User: The target is a NusG-like N-terminal domain-containing protein from Enterobacterales: MKGWFLLHHSPKAYKQILAGFDRLSVIHYTPLLTVITKRADSKTSVRINQRPLFPAYLFLYFDPEVVHTTKITQLIGVNEFVKIGGKIRPLPEAIITGLRYLEVAEVDKSDQSVSYSNVPVELLAKLEEINEQSEPVNRMASLISFLDGYVRTAF

The starting design is a 69-residue minibinder: QRVLEAKLKDLDVKDASEKRAAVRPLFRKIYNRLSPEDRKRDVDITITFSKDDSGKVTVTMRVEFPDAQ

Structure prediction before any mutation:
């Protein structure tokens, strides 16, 4: 079934595996956390850093019947697909919408609006909670635990 | 159709990271106003950034509870 999947990869290989995904026509998404560092010695200096919200993890959108998962895991730098409820399975679409909500839209013009449709309130609350955790391993563990719980209650 | 709004005014928002920092407390304000039943629903969220002549920004979060269709 076509959908979003969670992938574990080597951070060192990030650009290389993206090229591999592009060759396979697999859409990829890496959520970013924006961190502002204010420089005390300058009135105008603000350092803006973007870092992966989940280092060593990214999301892929594809159909495993068209591009088999082994085509992806054979790429150097790919470790494995993350199992949710013991299986490699597509994630709820709302997860991706909620993650884009966490990434403040690149709204550079005044009077700009960004909209997010059909998002569960409890999902947004959970993602806000995850985003507040300073340690990346805690953020990923919280996401996986949430997804595992979601699958169990859906049964 | 039910709508809830929250806003923060007179912000000196210069980049996307500062915009994100303004959005988090807005969500918390709305969430704290929701009933347990509303918290279980799917919603549409619109975030609006509007700048006045002095360069100050108002960030508005609008949450809509759409019909079941």
């Amino acid at each position: 079934m076509k959908g979003w999947f969670l992938l574990h990869h080597s951070p060192k290989a990030y650009k290389q595996i993206l090229a591999g995904f592009d060759r396979l026509s697999v859409i990829h998404y890496t959520p970013l956390l924006t961190v502002i560092t204010k420089r005390a010695d300058s009135k105008t200096s603000v350092r803006i850093n973007q870092r992966p919200l989940f280092p060593a993890y990214l999301f892929l959108y594809f159909d495993p019947e068209v591009v088999h998962t082994t085509k992806i895991t054979q790429l150097i730098g790919v470790n494995e697909f993350v199992k949710i409820g013991g299986k490699i399975r597509p994630l709820p679409e709302a997860i991706i919408t909620g993650l884009r909500y966490l990434e403040v839209a690149e709204v550079d013009k005044s009077d700009q609006s960004v909209s997010y449709s059909n998002v569960p309130v409890e999902l947004l609350a959970k993602l806000e909670e995850i985003n507040e955790q300073s340690e990346p391993v805690n953020r990923m563990a919280s996401l996986i635990s949430f997804l595992d719980g979601y699958v169990r209650t859906a049964f | 159709q039910r709508v809830l709004e929250a806003k923060l005014k007179d912000l000196d928002v210069k980049d996307a990271s500062e915009k994100r920092a303004a959005v988090r407390p807005l969500f918390r304000k709305i969430y704290n106003r929701l009933s347990p039943e509303d918290r279980k629903r799917d919603v549409d969220i619109t975030i609006t950034f509007s700048k006045d002549d002095s360069g100050k920004v108002t960030v508005t979060m609008r949450v809509e509870f759409p019909d079941a269709q």

Where do they meet?

Reply: The binder's second strand pairs with target residues 112–119, while its first helix lies against target helices bearing Tyr101, Val104, Leu124, Ala125, Glu128 and Glu132. Residues numbered above 100 are always the target's. All structures and effects on binding here come from computation rather than experiment.

User: Each mutant carries substitutions in the template, the best binder so far. What does p.Phe27Tyr/p.Leu34Ala do?

Reply: Phe27, in the first helix, rests against Leu124, Ala125 and Glu128, and loop residue Leu34 touches Val121. Computed binding goes down sharply. No reliable pose emerges, so contacts cannot explain the loss.

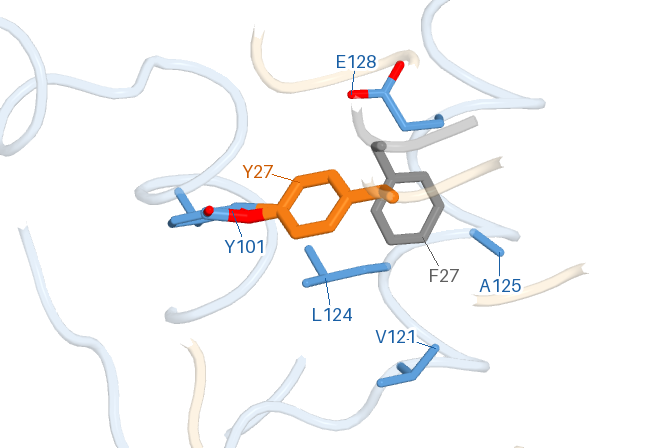
Binder p.Phe27Tyr near target Leu124, Ala125 and Glu128, with the old side chain gray, the new one orange and target residues blue. In every panel, a dashed line is a polar contact in that particular model; the description keeps to bonds found in a majority of the models.

User: What about p.Val13Ile/p.Asp15Asn/p.Ala16Pro/p.Asp44Asn?

Reply: Val13 has no stable contact, Asp15 grazes target Ile36 and Ile48, and Ala16 grazes Val104. Strand residue Asp44 touches Ser117 and hydrogen-bonds to the Asn118 backbone. This mutant is expected to enhance affinity and becomes the template. Pro16 meets Glu106, while the others behave as before. Proline may steady the start of the helix, and shedding two negative charges may suit this acidic site, but neither effect is isolated.

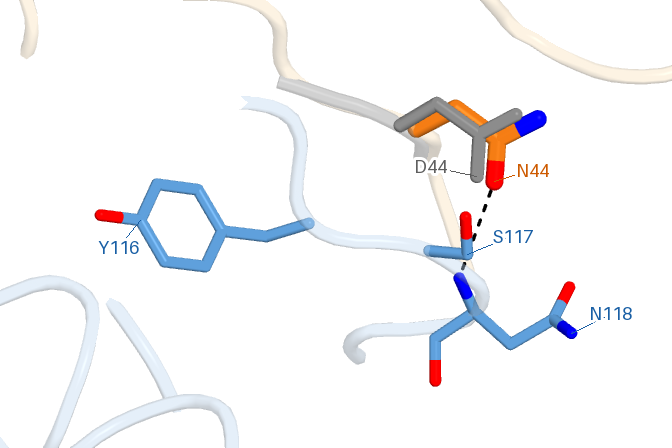
Binder p.Asp44Asn beside target Tyr116, Ser117 and Asn118.

User: And p.Val23Trp/p.Phe27Val?

Reply: Helix residue Val23 contacts Tyr101 and Val104, a turn from Phe27 on Leu124, Ala125 and Glu128. The predicted effect is strongly negative. Trp23 trades Val104 for Ala125's counterpart on the other target helix, Ala105, and Val27 loses Ala125. Moving the bulk along the binder helix probably spoils its fit.

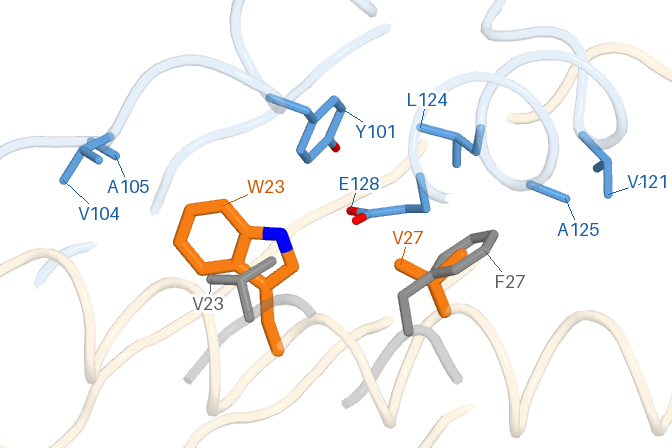
Binder p.Val23Trp/p.Phe27Val among target Tyr101, Val104, Ala105, Leu124 and Ala125.

User: How does p.Ile47His/p.Phe49Glu fare?

Reply: These strand residues cover Tyr101 and Val104 and pair with the backbones of Val114 and Gln112. The mutant is expected to reduce affinity greatly. His47 keeps its backbone bond but leaves Tyr101, and Glu49 touches only Val107. Polar side chains seem poorly suited to this hydrophobic patch.

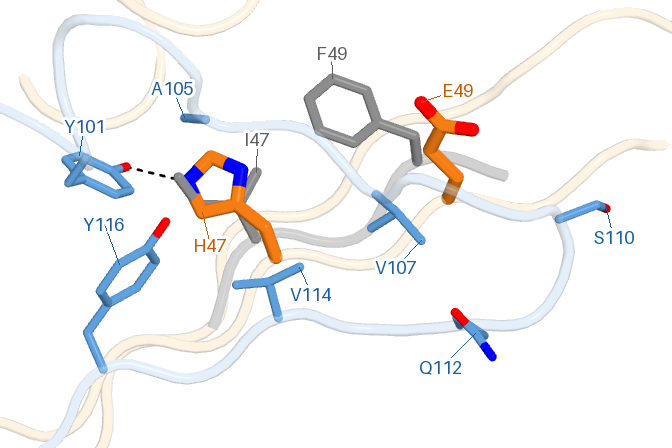
Binder p.Ile47His/p.Phe49Glu near target Tyr101, Val107, Gln112 and Val114.

User: What happens with p.Ser17Ala/p.Lys19Arg/p.Leu34Ala/p.Val57Ile?

Reply: Ser17 touches target Ile36, Lys19 skims Val104, Ala105 and Val107, Leu34 meets Val121, and Val57 has no lasting contact. Computed binding is about level, so the template stays. Ala17 keeps its partner, and Arg19 gains contacts including a salt bridge to Asp108, perhaps offsetting Ala34's loss of Val121. Tolerance of Ala34 here points toward Tyr27 as the first mutant's problem.

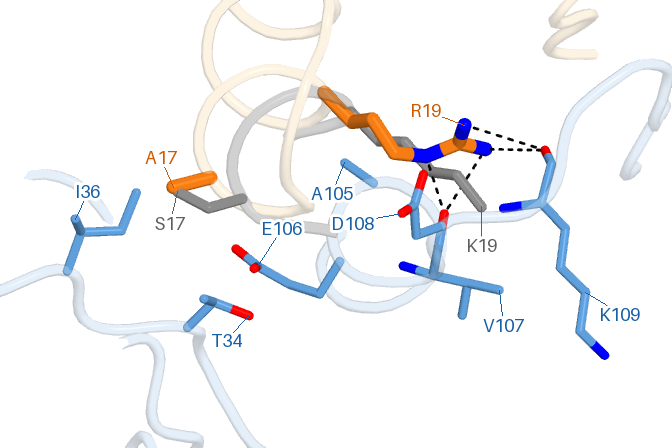
Binder p.Ser17Ala/p.Lys19Arg near target Ile36, Val107 and Asp108.

User: And p.Phe27His/p.Arg39Met?

Reply: Phe27 lies on Leu124, Ala125 and Glu128, while Arg39, in the second helix, touches Val121 and shares a backbone bond with Glu122. The pair is expected to hurt. Met39 retains both contacts, but His27 hydrogen-bonds to Tyr101 in a shifted pose, and binder Arg20 loses its Glu128 salt bridge. A more polar ring probably anchors the helix less well.

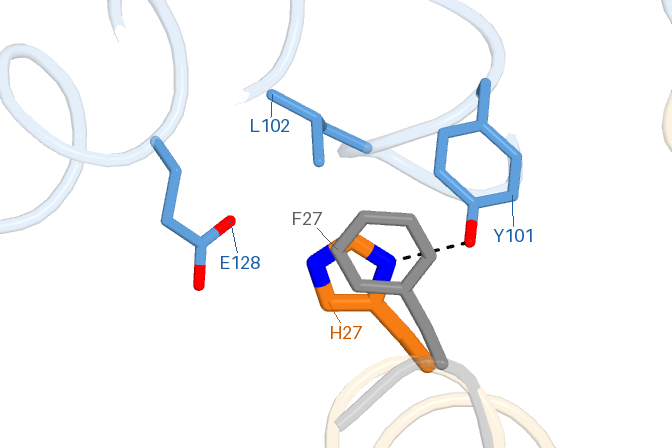
Binder p.Phe27His near target Tyr101, Leu102 and Glu128, with the old binder overlaid on the new pose.

User: What of p.Asp38Ile/p.Lys51Pro?

Reply: Asp38 brushes Val121, and Lys51, at the strand's end, bonds through its backbone to Asp111. The predicted effect is neutral. Ile38 remains peripheral and Pro51, lacking an amide hydrogen, loses the bond, which appears dispensable.

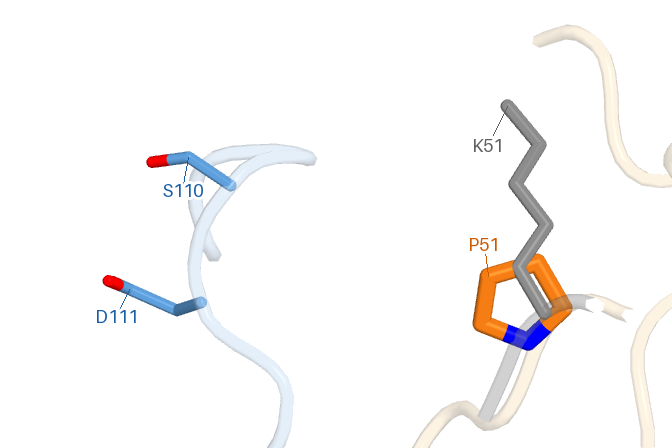
Binder p.Lys51Pro beside target Ser110 and Asp111.

User: How about p.Arg41Tyr/p.Val43Ile?

Reply: Loop residue Arg41 shares a backbone bond with Val121. Val43 touches that valine and pairs with Asn118 and Val119. Predicted affinity hardly moves. These backbone bonds persist and Ile43 also reaches Leu124, so extra hydrophobic contact here seems to add little.

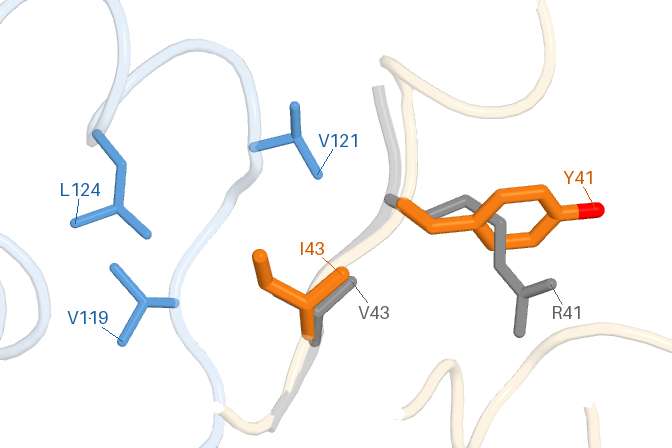
Binder p.Arg41Tyr/p.Val43Ile near target Val119, Val121 and Leu124.

User: And p.Arg24Lys/p.Val43Ser?

Reply: Helix residue Arg24 lies against Glu132 in a salt bridge, and Val43 sits on Val121 while pairing with Asn118 and Val119. Computed binding goes up, making this the template. Lys24 keeps the bridge, and Ser43 gives up Val121 but adds a hydrogen bond to the Val119 backbone. That bond may secure this end of the strand, though the two substitutions cannot be credited separately.

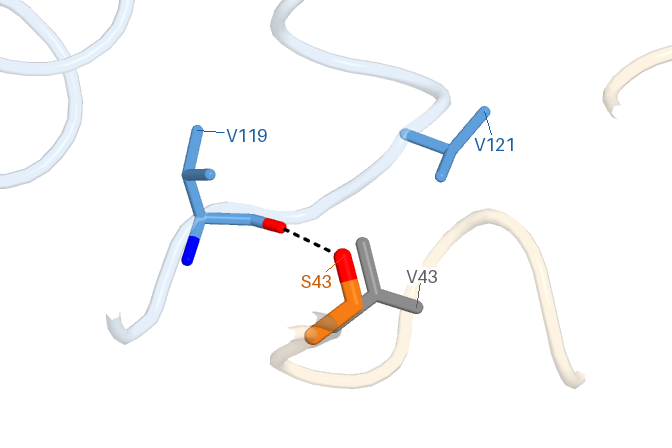
Binder p.Val43Ser beside target Val119 and Val121.

User: What does p.Pro16Met/p.Phe27Val/p.Ser43Asn/p.Ile45Leu do?

Reply: In this template Pro16 touches Ala105, Phe27 covers Val121, Leu124 and Ala125, Ser43 bonds to Val119, and Ile45 meets Leu124. The mutant is expected to hurt badly. Most of those contacts survive, although Val27 exchanges Val121 for Tyr101, so they explain little. Both mutants containing Val27 fare very poorly, which casts suspicion on losing the ring.

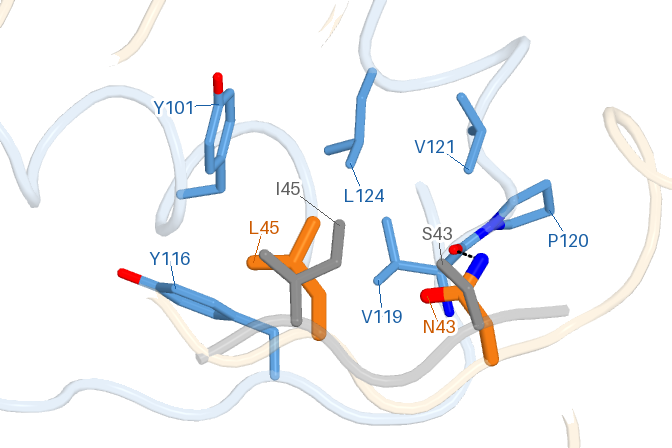
Binder p.Ser43Asn/p.Ile45Leu near target Tyr116, Val119 and Leu124.

User: What about p.Ser17Val/p.Lys19Ala?

Reply: Ser17 touches target Ile36, while Lys19 lies along Ala105 and Val107, bonding to the latter's backbone. Computed binding is essentially unchanged. Val17 spreads across target Thr34, Val35 and Ile36, possibly compensating for Ala19 retaining only Ala105.

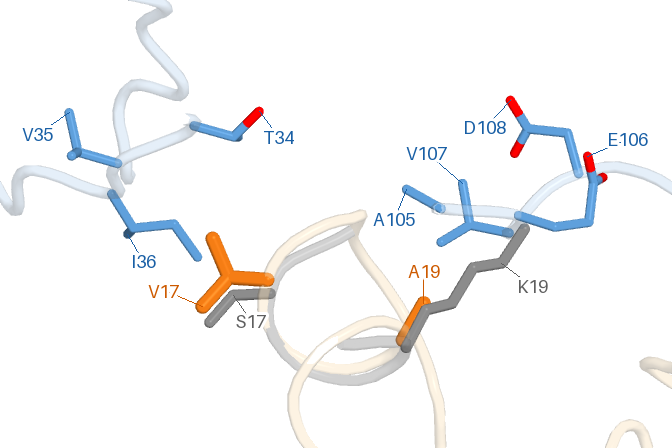
Binder p.Ser17Val/p.Lys19Ala near target Thr34, Val35, Ile36, Ala105 and Val107.

User: And p.Asn15Met/p.Lys19Ser/p.Arg20Glu/p.Ile47Phe?

Reply: Asn15 skims target Ile36 and Ile48, Lys19 contacts Ala105 and Val107, Arg20 bridges to Glu128, and Ile47 covers Tyr101 and Val104. The predicted effect is negative. Met15 finds target Val46, Ser19 disengages, and Phe47 swaps Val104 for Tyr116. The salt bridges from binder positions 20 and 24 vanish, so charge reversal facing an acidic helix is a plausible contributor.

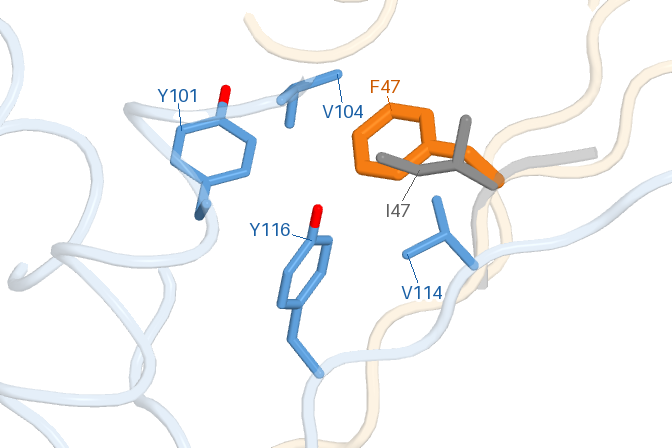
Binder p.Ile47Phe among target Tyr101, Val104, Val114 and Tyr116.

User: How does p.Pro16Ala/p.Lys24Pro/p.Arg39Ala/p.Ile47Lys fare?

Reply: Pro16 meets Ala105, Lys24 bridges to Glu132, Arg39 makes backbone bonds with Val121 and Glu122, and Ile47 rests on Tyr101 and Val104. Computed binding goes down steeply, and the binder cannot be placed with confidence. Proline within a helix and a charge on a hydrophobic patch are both possible causes.

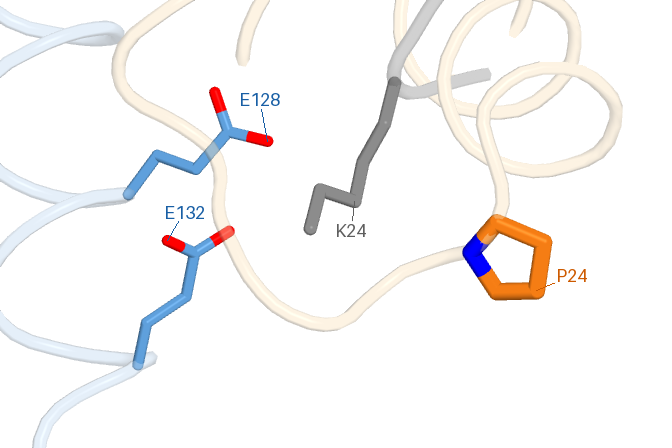
Binder p.Lys24Pro near target Glu128 and Glu132, with the mutant overlaid on the template's pose.

User: What of p.Asp12Ala/p.Lys19Ala/p.Thr46Val/p.Lys51Arg?

Reply: Asp12 has no regular partner, while binder Lys19, Thr46 and Lys51 hydrogen-bond to Val107, Ser115 and Asp111, respectively. Affinity is expected to stay similar. Arg51 preserves its backbone bond, but Ala19 and Val46 only brush the target, suggesting that the two lost bonds matter little.

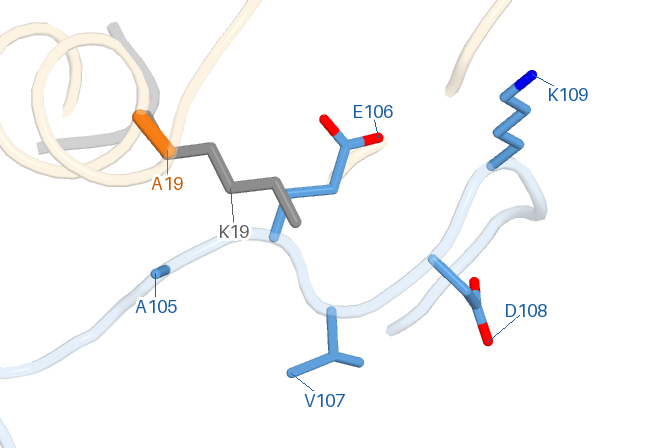
Binder p.Lys19Ala near target Ala105, Val107 and Asp108.

User: And p.Arg28Lys/p.Arg41Leu/p.Thr46Gln/p.Lys51His?

Reply: Arg28 bridges to Glu128, Arg41 now just grazes residues 119–121, and Thr46 and Lys51 bond to Ser115 and Asp111. The predicted effect is negligible. Leu41 stays marginal and the other three lose those interactions, which may be worth little where water competes for them.

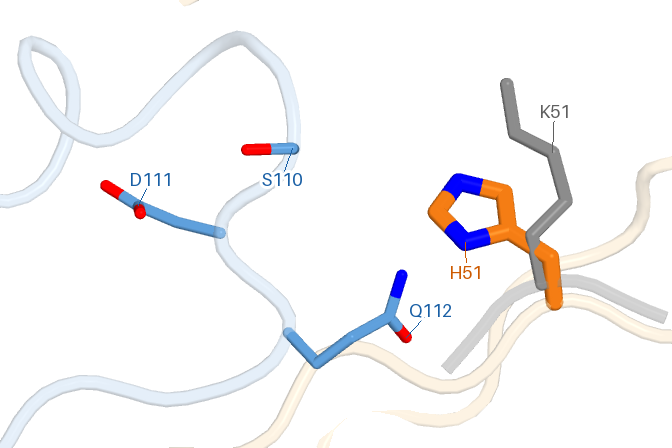
Binder p.Lys51His beside target Ser110, Asp111 and Gln112.

User: What happens with p.Arg39Phe/p.Arg41Phe?

Reply: Arg39 bonds through its backbone to Val121 and Glu122, with Arg41 lightly touching residues 119–121. This pair is expected to reduce affinity severely. There is no trustworthy pose to explain why. Since position 41 accepts tyrosine and leucine in other mutants, a bulky ring at 39, or removing both charges together, is the likelier cause.

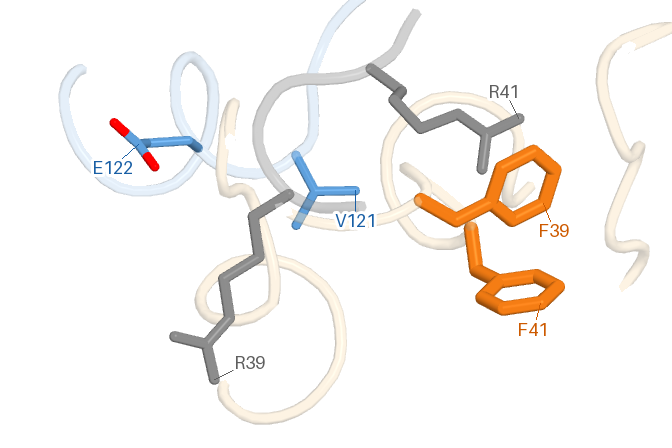
Binder p.Arg39Phe/p.Arg41Phe near target Val121 and Glu122, with the mutant overlaid on the template's pose.

User: How about p.Asp42Leu/p.Ile47Ser/p.Thr48Asn/p.Ser50His?

Reply: Asp42 touches Asn118, Ile47 covers Tyr101 and Val104, binder Thr48 bonds to Ser113, and Ser50 skims Asp111. Computed binding goes down. Leu42 adds Pro120, Asn48 bonds instead to Asp111 and Gln112, and His50 stays peripheral. Ser47 keeps only its backbone pairing with Val114, so lost hydrophobic packing is a likely reason.

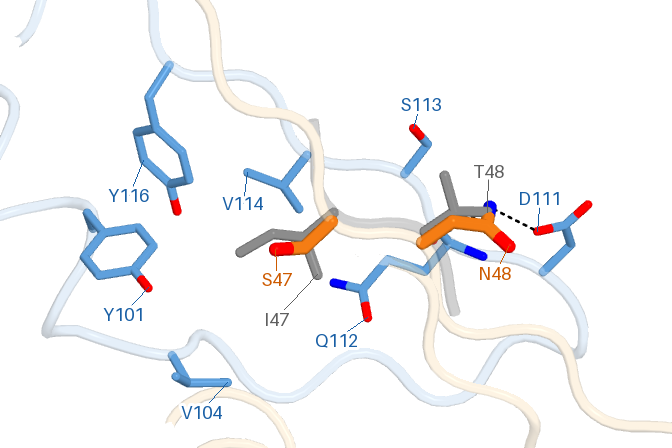
Binder p.Ile47Ser/p.Thr48Asn near target Tyr101, Val104, Asp111, Gln112 and Ser113.

User: Which design is best overall?

Reply: The predictions favor the template carrying p.Val13Ile/p.Asp15Asn/p.Ala16Pro/p.Arg24Lys/p.Val43Ser/p.Asp44Asn. Its interface is modelled confidently, and its computed binding is better than the starting design's.

Its sequence is: QRVLEAKLKDLDIKNPSEKRAAVKPLFRKIYNRLSPEDRKRDSNITITFSKDDSGKVTVTMRVEFPDAQ

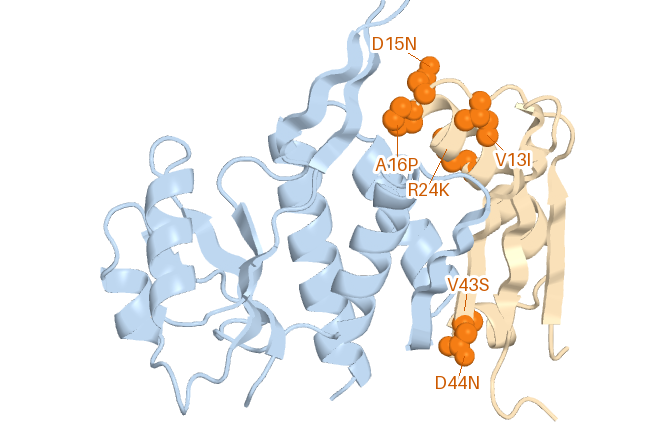
The whole final complex, with the target pale blue, the binder pale orange and side chains that differ from the start as orange spheres.

User: What does this target want from a binder?

Reply: The predictions favor a strand paired along target residues 111–119, with hydrophobic side chains covering the neighboring helices. Binder Phe27 suits Val121, Leu124 and Ala125, Ile45 meets Leu124, and Val23, Ile47 and Phe49 suit the Tyr101 and Val104 patch. They also favor positive charges at binder positions 20 and 24, facing Glu128 and Glu132. Pro16 at the helix start and polar Ser43 and Asn44 on the strand accompany the predicted gains, though always alongside other substitutions.

Binder positions 17, 19, 46 and 51 appear permissive. The modelled losses, likewise from combined substitutions, argue against replacing Phe27, putting polar residues at 47 or 49, or introducing tryptophan at 23, an acid at 20, proline at 24 or phenylalanines at both 39 and 41.